# Nanobody variants against a DUF115 domain-containing protein

A tyrosine was the only aromatic residue at this site on the target, a DUF115 domain-containing protein from the TACK group. It sat on a strand beside a helix, forming a hydrophobic patch with a helix isoleucine, with lysines on either side. All structures and outcomes here were computed rather than measured, with each effect drawn from a comparison of predicted interfaces.

Target sequence: MAQALVEEYRFGRIVIEGKAYERDVIVTPSGVLSPWWRKEGHLLTLEDLEEAAEAQVDCVVIGTGYSGMMEVLDDVVERFRKKGVKVYIADTRKAVEIYNQLVQKGAKVLAAFHLTC

Starting nanobody: QVQLQESGGGLVQPGGSLRLSCAASGFSIDDYYMSWVRQAPGEGREWVSGILADIGLTDYADSVKGRFTIARDNVKNTLYLLMDSLKSDDTAVYYCAKNPGLSFSSKAEYIVSWGQGTQVTVSS

Folding the sequences together gives this model.
């Protein structure tokens, strides 16, 4: 089965497979995890990805918030680069565009979307 | 060693066209988000356009949308900016910029490397 596209995103709200999520999400080829919590709200660490960090994917997309306020630690990027997995980082409006283009091209994607600031 | 060298600027009349080039060495432009940024006299730097070449995603500032086209040639490892319908407001030094990795950002603070720039002057 092809991975689902993001149908809609606005501040604090994302729609995937007809379901609206109003809390942060992790998206994998297997489905959507929500709510997704980080130990520190504007900081993404490897621990925050939990078991999703082990997903078998071609690439990772990180949405840093509507205004791009979430910081991504370098060790998150390095973990995936060591596996040959590309990591795209953008504010969440742009990250959704990147995600949908990758999925439309047949990539298996791990996405972490911060929905608010 | 990472190097970026812009060329192709010059003096042009309003409505005219130019093609800017940015020759990159020391890295592959396909591995990075690449962008064009400009700085007019007495102004801050303005992001103009960016490209994620590996997935073909391009974006443009509203002020240039429909008039400018970002492109690349991976064989020559060269980034281009095709500028059409030039206006006096486009007068600036244009810089080629390399962002960290595939991190899409219009914020200048994320730019790892800049070229020396090429001057574009649009005057009647």
């Amino acid at each position: 089965m092809a991975q689902a596209l993001v149908e809609e995103y606005r501040f604090g709200r994302i729609v995937i497979e007809g379901k609206a999520y109003e809390r942060d999400v992790i998206v994998t080829p297997s489905g959507v995890l929500s709510p997704w919590w980080r130990k520190e709200g504007h900081l993404l660490t490897l621990e925050d990805l939990e078991e999703a960090a082990e997903a078998q994917v071609d690439c990772v997309v990180i949405g840093t918030g509507y205004s791009g306020m979430m910081e991504v630690l370098d060790d998150v990027v390095e973990r995936f680069r060591k596996k040959g997995v590309k990591v795209y980082i953008a504010d969440t409006r742009k990250a959704v565009e990147i995600y949908n283009q990758l999925v439309q091209k047949g990539a298996k994607v791990l996405a972490a979307f911060h929905l608010t600031c | 060693q990472v190097q970026l060298q812009e060329s192709g600027g010059g003096l042009v009349q309003p409505g005219g066209s130019l093609r800017l080039s940015c020759a990159a060495s020391g890295f592959s432009i396909d591995d990075y988000y690449m962008s064009w940024v400009r700085q007019a006299p007495g102004e801050g730097r303005e992001w103009v356009s960016g490209i994620l070449a590996d997935i073909g995603l391009t974006d443009y500032a509203d002020s240039v949308k429909g008039r400018f086209t970002i492109a690349r040639d991976n064989v020559k490892n060269t980034l281009y900016l095709l500028m059409d319908s030039l206006k006096s407001d486009d007068t600036a030094v244009y810089y080629c910029a390399k962002n960290p990795g595939l991190s899409f950002s219009s914020k200048a603070e994320y730019i790892v490397s800049w070229g020396q720039g090429t001057q574009v002057t649009v005057s009647s």

Residues are numbered sequentially along each chain, not by an antibody scheme. In the starting binder's CDR2, L52, I55 and L57 gathered around target I98, D54 reached target K86 and Y88, and D59 formed a salt bridge with target K94. In CDR3, binder L102 and F104 lay along the target strand. Each trial edited the parent, meaning the best design up to that point, and was compared with it.

## Trial 1: L57I

L57I moved the branch point of a CDR2 side chain that rested on K94 and I98 of the target helix. The variant was predicted to leave the binder better able to bind, and it became the parent.

I57 lay against target E97, I98 and Q101. The backbone of binder T58 gained a hydrogen bond to target K94 and binder F104 reached target A90, while binder D59 lost its salt bridge. Isoleucine's shape probably let the loop sit better along the helix.

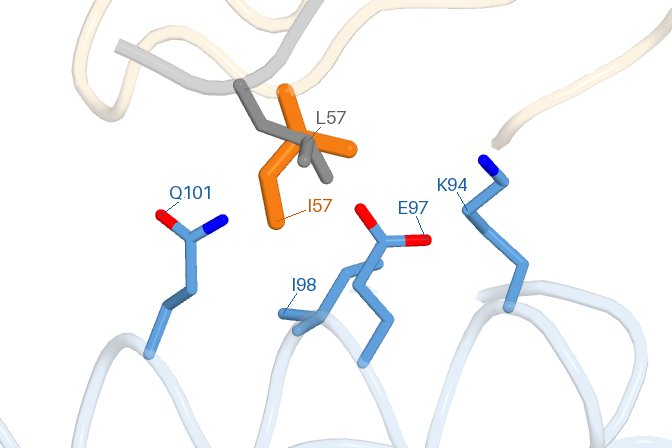
L57I beside target K94, E97, I98 and Q101, with the old side chain in gray, the new one in orange and target residues in blue. Each close-up shows one of several predicted models, with close polar atoms joined by dashes; only those that persist from model to model count as bonds in the text.

## Trial 2: I55R

I55R put a long, positive side chain in CDR2, where isoleucine had brushed target Y88, I98, Q101, L102 and K105. The computed verdict was strongly destabilizing for binding, and the parent was kept.

The variant could not be placed reliably on the target. Arginine may have been a poor match for a largely nonpolar spot bordered by a lysine.

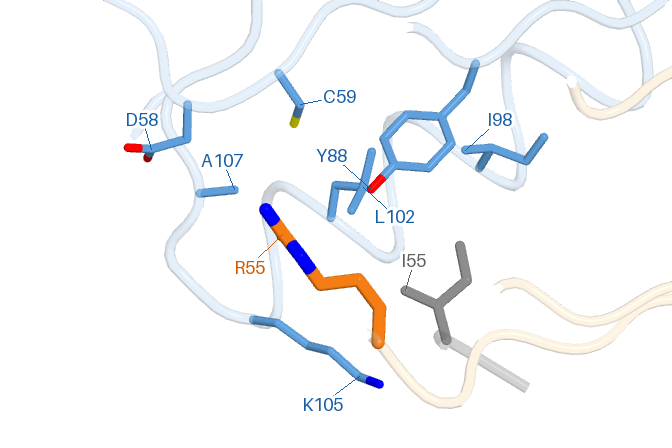
I55R among target residues including Y88, I98, L102 and K105.

## Trial 3: L52E/L102V/S103K

L52E/L102V/S103K altered CDR2 and CDR3 together. Binder L52 had covered target Y88 and I98, and binder L102 had lain along target K86, V87 and Y88 with a backbone hydrogen bond to I89, which binder S103 only grazed. Set against the parent, the variant's predicted affinity came out far behind, and it was dropped.

No dependable binding arrangement emerged. Placing glutamate against the hydrophobic patch was one plausible cost, but the three edits could not be separated.

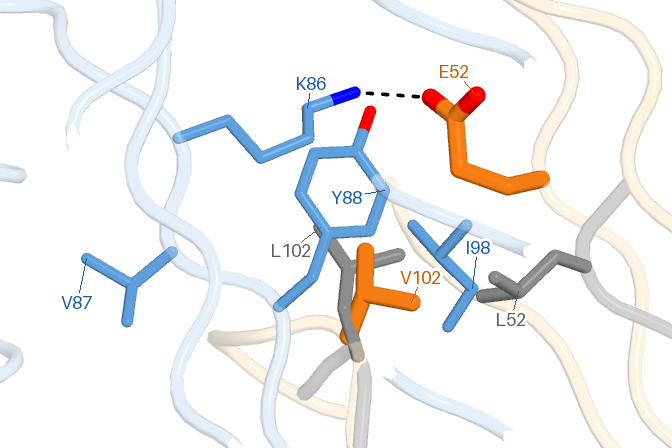
L102V and L52E with target K86, V87, Y88 and I98.

## Trial 4: S103R

S103R lengthened the CDR3 serine that made only glancing contact with target I89. The edit was expected to make the binder better at binding its target, and it was carried forward.

R103 settled against I89, and the backbone of binder I55 gained a hydrogen bond to target Q101. With a nonpolar partner, the benefit more likely came from arginine's hydrocarbon stem than from its charge.

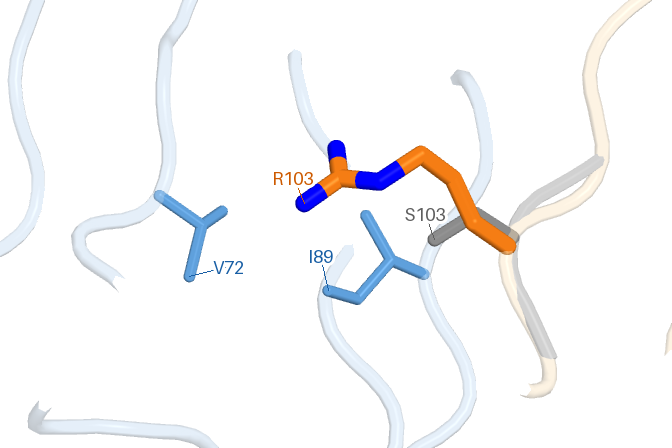
S103R near target V72 and I89.

## Trial 5: R103F

R103F exchanged the arginine lying on target I89 for an uncharged aromatic ring. The change was modelled as neutral for binding, so the parent kept arginine.

F103 also covered I89, although the hydrogen bond from binder I55 to target Q101 disappeared. This suggested that reaching I89 mattered more than the chemistry of the side chain that did so.

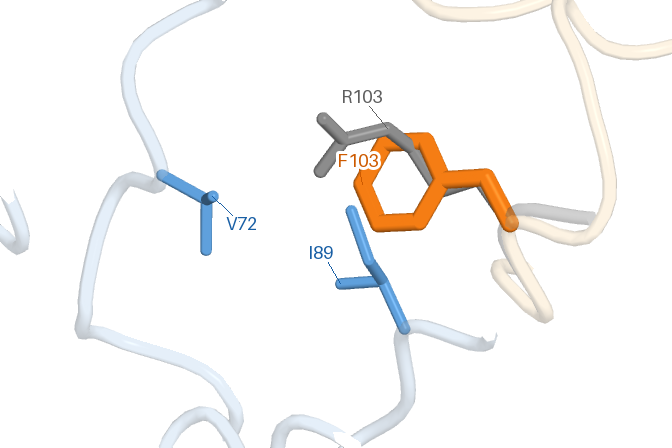
R103F near target V72 and I89.

## Trial 6: D59Q/R103F/F104E

D59Q/R103F/F104E combined a CDR2 edit with two in CDR3. Binder D59 had skimmed target K94, R103 had rested on target I89, and F104 had contacted target A90 and K94 while bonding to the I89 backbone. Predicted affinity fell far behind the parent's, and none of the edits was kept.

Q59 and F103 made much the same contacts as before. E104 kept the backbone bond but lost the packing and brought its negative charge close to target D91. Binder L52 also left target Y88, and binder I55 and T58 lost their hydrogen bonds to the helix. Repulsion and lost packing at 104 offered the likeliest explanation, though F104E was not tested alone.

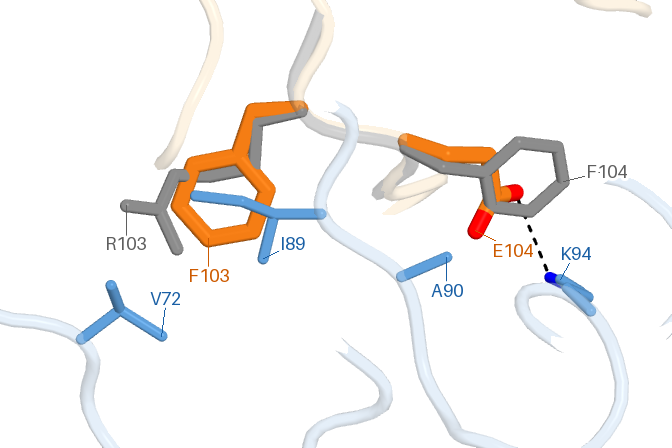
F104E and R103F with target V72, I89, A90 and K94.

## Trial 7: F104L

F104L put a smaller hydrophobic residue in place of the CDR3 ring that met target A90 and K94. The variant was predicted to be better able to bind, and it became the parent.

L104 retained those contacts and the backbone bond to target I89, and also reached target I98. Its branched side chain probably fitted between strand and helix more easily than a flat ring.

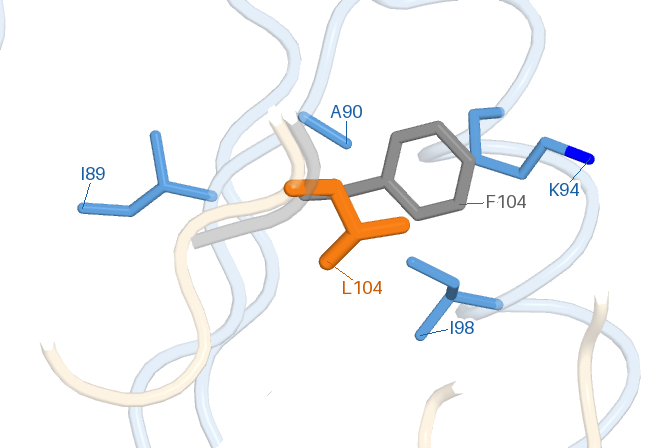
F104L with target I89, A90, K94 and I98.

## Trial 8: D30I

D30I removed a negative charge from CDR1, at a residue whose backbone hydrogen-bonded to target K86. The computed verdict was neutral for binding, and the parent stood.

I30 made the same bond, as might be expected of a contact that did not use the binder's side chain.

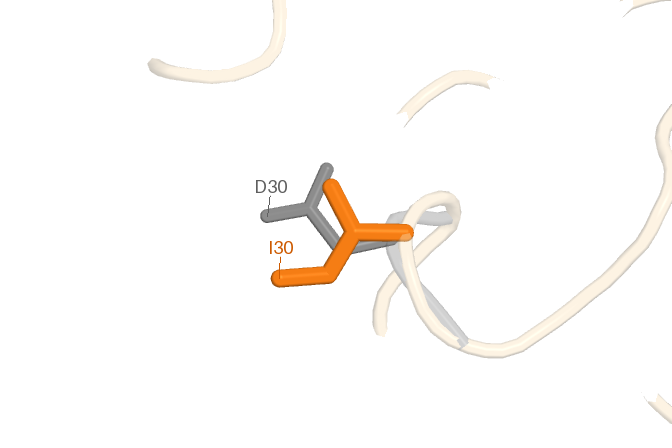
D30I, with no target residue close enough to be drawn.

## Trial 9: D54Q/I55L/L104F

D54Q/I55L/L104F changed two CDR2 neighbours and restored the CDR3 phenylalanine. Binder D54 had formed a salt bridge with target K86 and a hydrogen bond with Y88, I55 had leaned on target L102, and L104 had met target I89, A90, K94 and I98. In modelled affinity the variant came out far behind the parent, and it was set aside.

Its position on the target was too uncertain to read contacts from. L104F reversed the favorable edit of trial 7 and probably contributed, but each edit's share of the loss remained unknown.

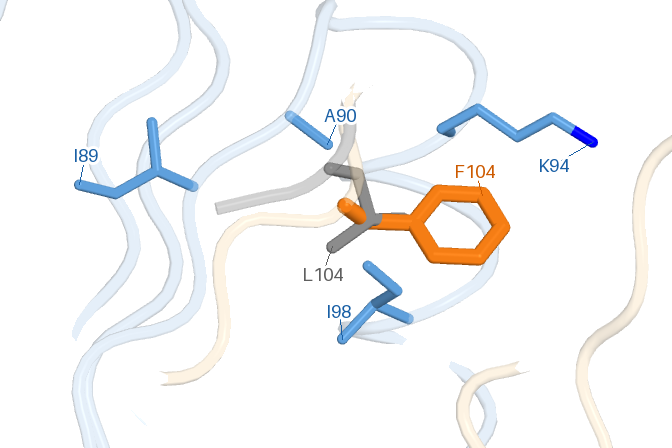
L104F with target I89, A90, K94 and I98.

## Trial 10: L52T

L52T put a shorter, more polar residue at the CDR2 position that spanned target Y88 and I98. It was predicted to leave the binder much less able to bind, and leucine stayed.

No trustworthy complex was obtained. Threonine presumably lacked the reach and nonpolar surface to cover both residues, a reading also consistent with the L52E-containing variant of trial 3.

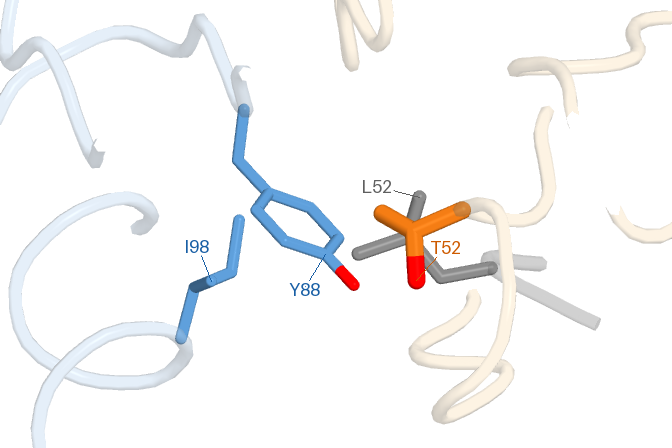
L52T beside target Y88 and I98.

## Trial 11: I55Y/I57N/L102F

I55Y/I57N/L102F replaced three aliphatic binder residues with two aromatics and an amide. I55 had touched target L102, I57 had covered target E97, I98 and Q101, and binder L102 had lain on target K86 and Y88 while bonding to I89. The combination was computed to be strongly destabilizing for binding and was not kept.

The variant had no well-defined placement. Crowding by the rings or loss of nonpolar contact with the helix could each have contributed.

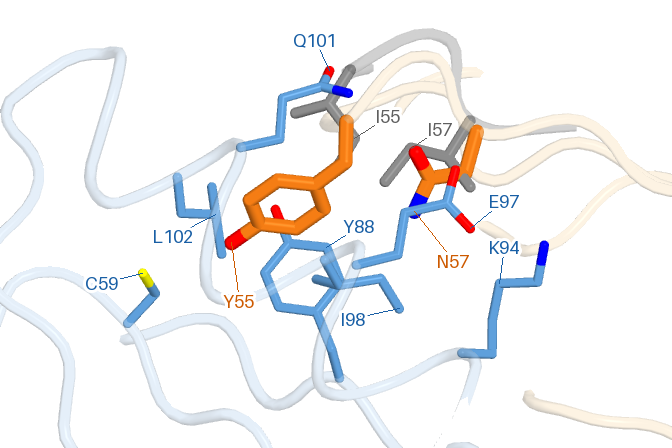
I55Y and I57N laid onto the parent's pose, near target Y88, K94, E97, I98, Q101 and L102.

## Trial 12: L102Q

L102Q gave a polar tip to the binder's CDR3 residue that rested on target K86 and Y88. Predicted affinity came out behind that of the parent, which was retained.

Q102 kept the Y88 contact and the backbone bond to target I89 but no longer packed against K86. Leucine was probably the better partner for the hydrocarbon part of that lysine.

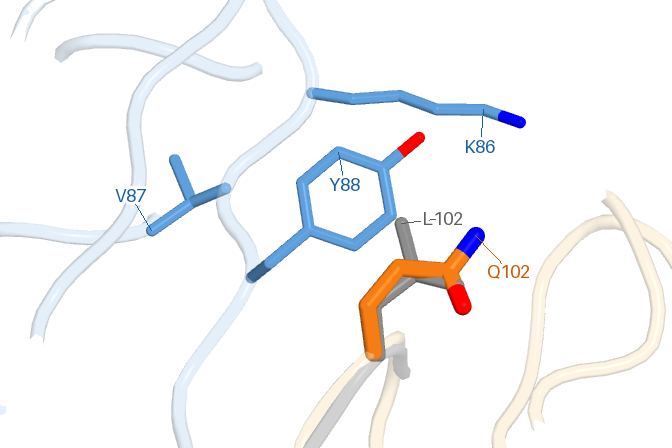
L102Q along target K86, V87 and Y88.

## Trial 13: A108L

A108L enlarged a CDR3 residue that had no consistent contact with the target. The variant was expected to be better able to bind, and it became the parent.

L108 made no lasting contact either, so the contacts did not explain the gain. An effect on the loop's own shape was possible.

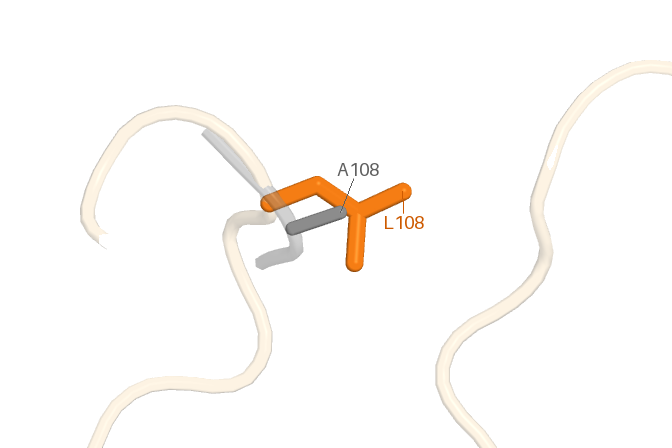
A108L, with no target residue near enough to be shown.

## Trial 14: G56N

G56N added a side chain to a CDR2 glycine that had no regular partner on the target. The modelled verdict was destabilizing for binding, and glycine stayed.

N56 found no partner, and binder L104 lost its contact with target K94. Glycine allows backbone angles that strain most residues, so the edit may have disturbed the turn between binder I55 and I57.

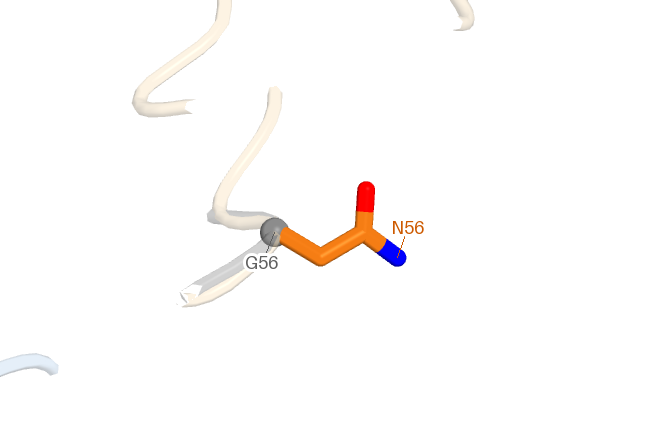
G56N, with no target residue within drawing distance.

## Trial 15: D30I

D30I was made again on the current parent, where the CDR1 aspartate only grazed target K86. The variant's predicted affinity came out about even, and the parent was unchanged.

I30 touched K86 just as lightly. Binder L104 lost its packing against target K94 here too, suggesting that this loss alone did not account for trial 14.

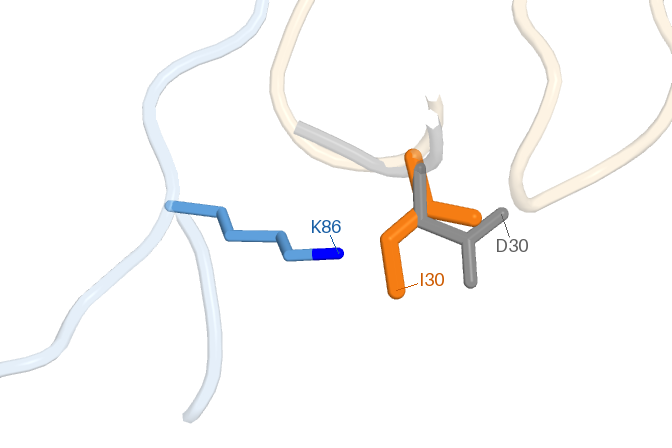
D30I near target K86.

## Trial 16: D30I/Y33A/R103L

D30I/Y33A/R103L joined two CDR1 edits to one in CDR3. Binder D30 had brushed target K86, Y33 had made no sustained contact, and R103 had lain on target I89. Together the edits were predicted to leave the binder better able to bind, and all three were carried forward.

L103 covered I89, while neither I30 nor A33 held a target contact. Binder I55 gained packing against target Y88 and a backbone hydrogen bond to Q101. However, binder L104 lost target A90 and I98, and binder D59 approached the like charge of target D91. The interface may have settled in favor of CDR2, but no single edit could be credited, and D30I alone had been neutral.

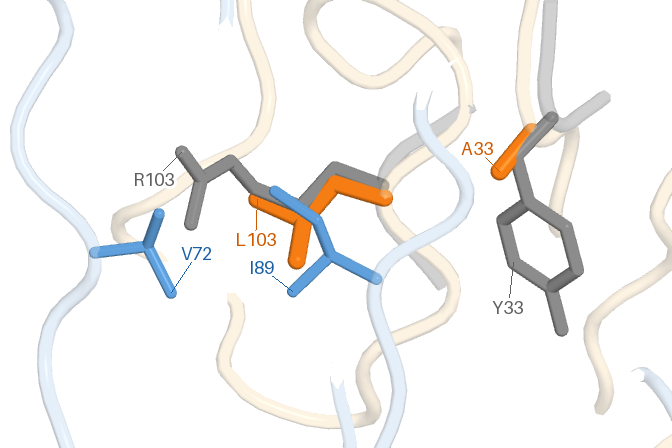
R103L and Y33A, shown with target V72 and I89.

## Trial 17: L103Q

L103Q placed an amide where the CDR3 leucine met target I89. The computed effect on binding was neutral, and leucine was retained.

Q103 still rested on I89. Arginine, phenylalanine, leucine and glutamine had all made this contact, so the position appeared mainly to need more reach than serine offered.

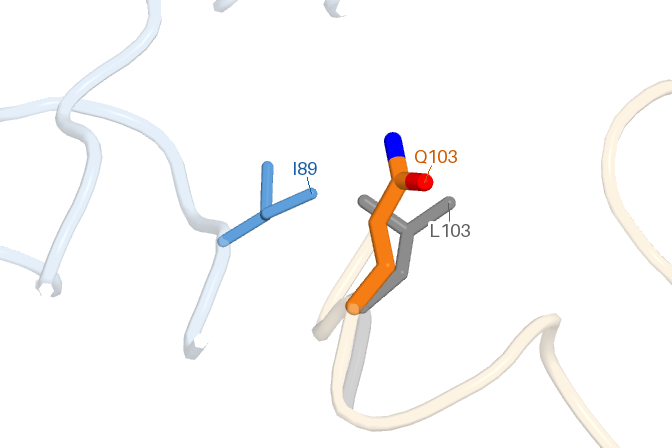
L103Q beside target I89.

## Trial 18: D54G

D54G removed the CDR2 side chain that formed a salt bridge with target K86 and both hydrogen-bonded to and lay against target Y88. Set against the parent, predicted affinity came out about even, and the parent stood.

G54 kept none of those contacts, and binder L102 lost target V87. The contacts did not explain this tolerance. Polar bonds near the surface compete with water, so these may have added little net stability.

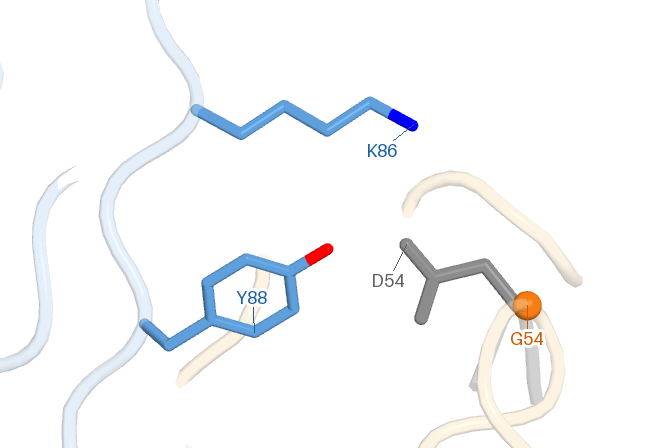
D54G beside target K86 and Y88.

## The best design

The variant from trial 16 was the best overall, ranking far above the start in predicted binding and with a confidently modelled interface. It differed from the start by D30I/Y33A/L57I/S103L/F104L/A108L.

Final sequence: QVQLQESGGGLVQPGGSLRLSCAASGFSIIDYAMSWVRQAPGEGREWVSGILADIGITDYADSVKGRFTIARDNVKNTLYLLMDSLKSDDTAVYYCAKNPGLLLSSKLEYIVSWGQGTQVTVSS

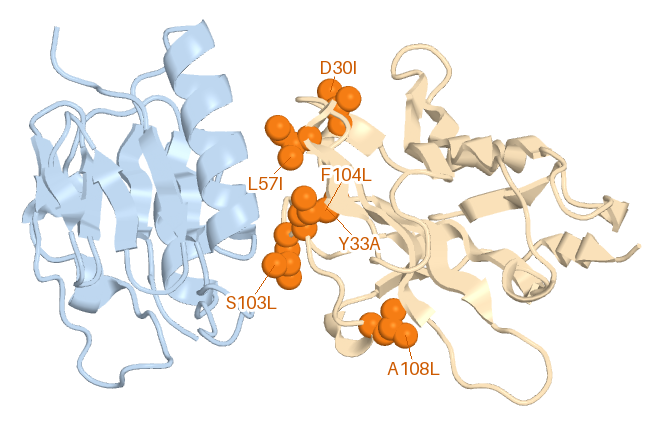
The whole final complex, with the target in pale blue, the binder in pale orange and side chains that differ from the start as orange spheres.

## What this target wanted from a binder

The predictions favored medium-sized aliphatic side chains over target Y88 and I98. In CDR2, that meant leucine at 52 and isoleucine at 55 spanning the pair, isoleucine at 57 along the helix, and glycine kept at 56. In CDR3, binder positions 102 and 104 paired with the backbone of target I89, and leucine was the best residue tried at both. Position 103 accepted varied side chains long enough to reach I89. Leucine was also favored at binder 108, for no reason visible in the contacts, whereas the salt bridge from binder D54 appeared dispensable.

The predictions argued against a short polar residue at binder 52, arginine at 55, asparagine at 56 and glutamine at 102. Less certainly, because the evidence came from combined edits, they also disfavored acids at 52 and 104, aromatic rings at 55 and 102, and asparagine at 57.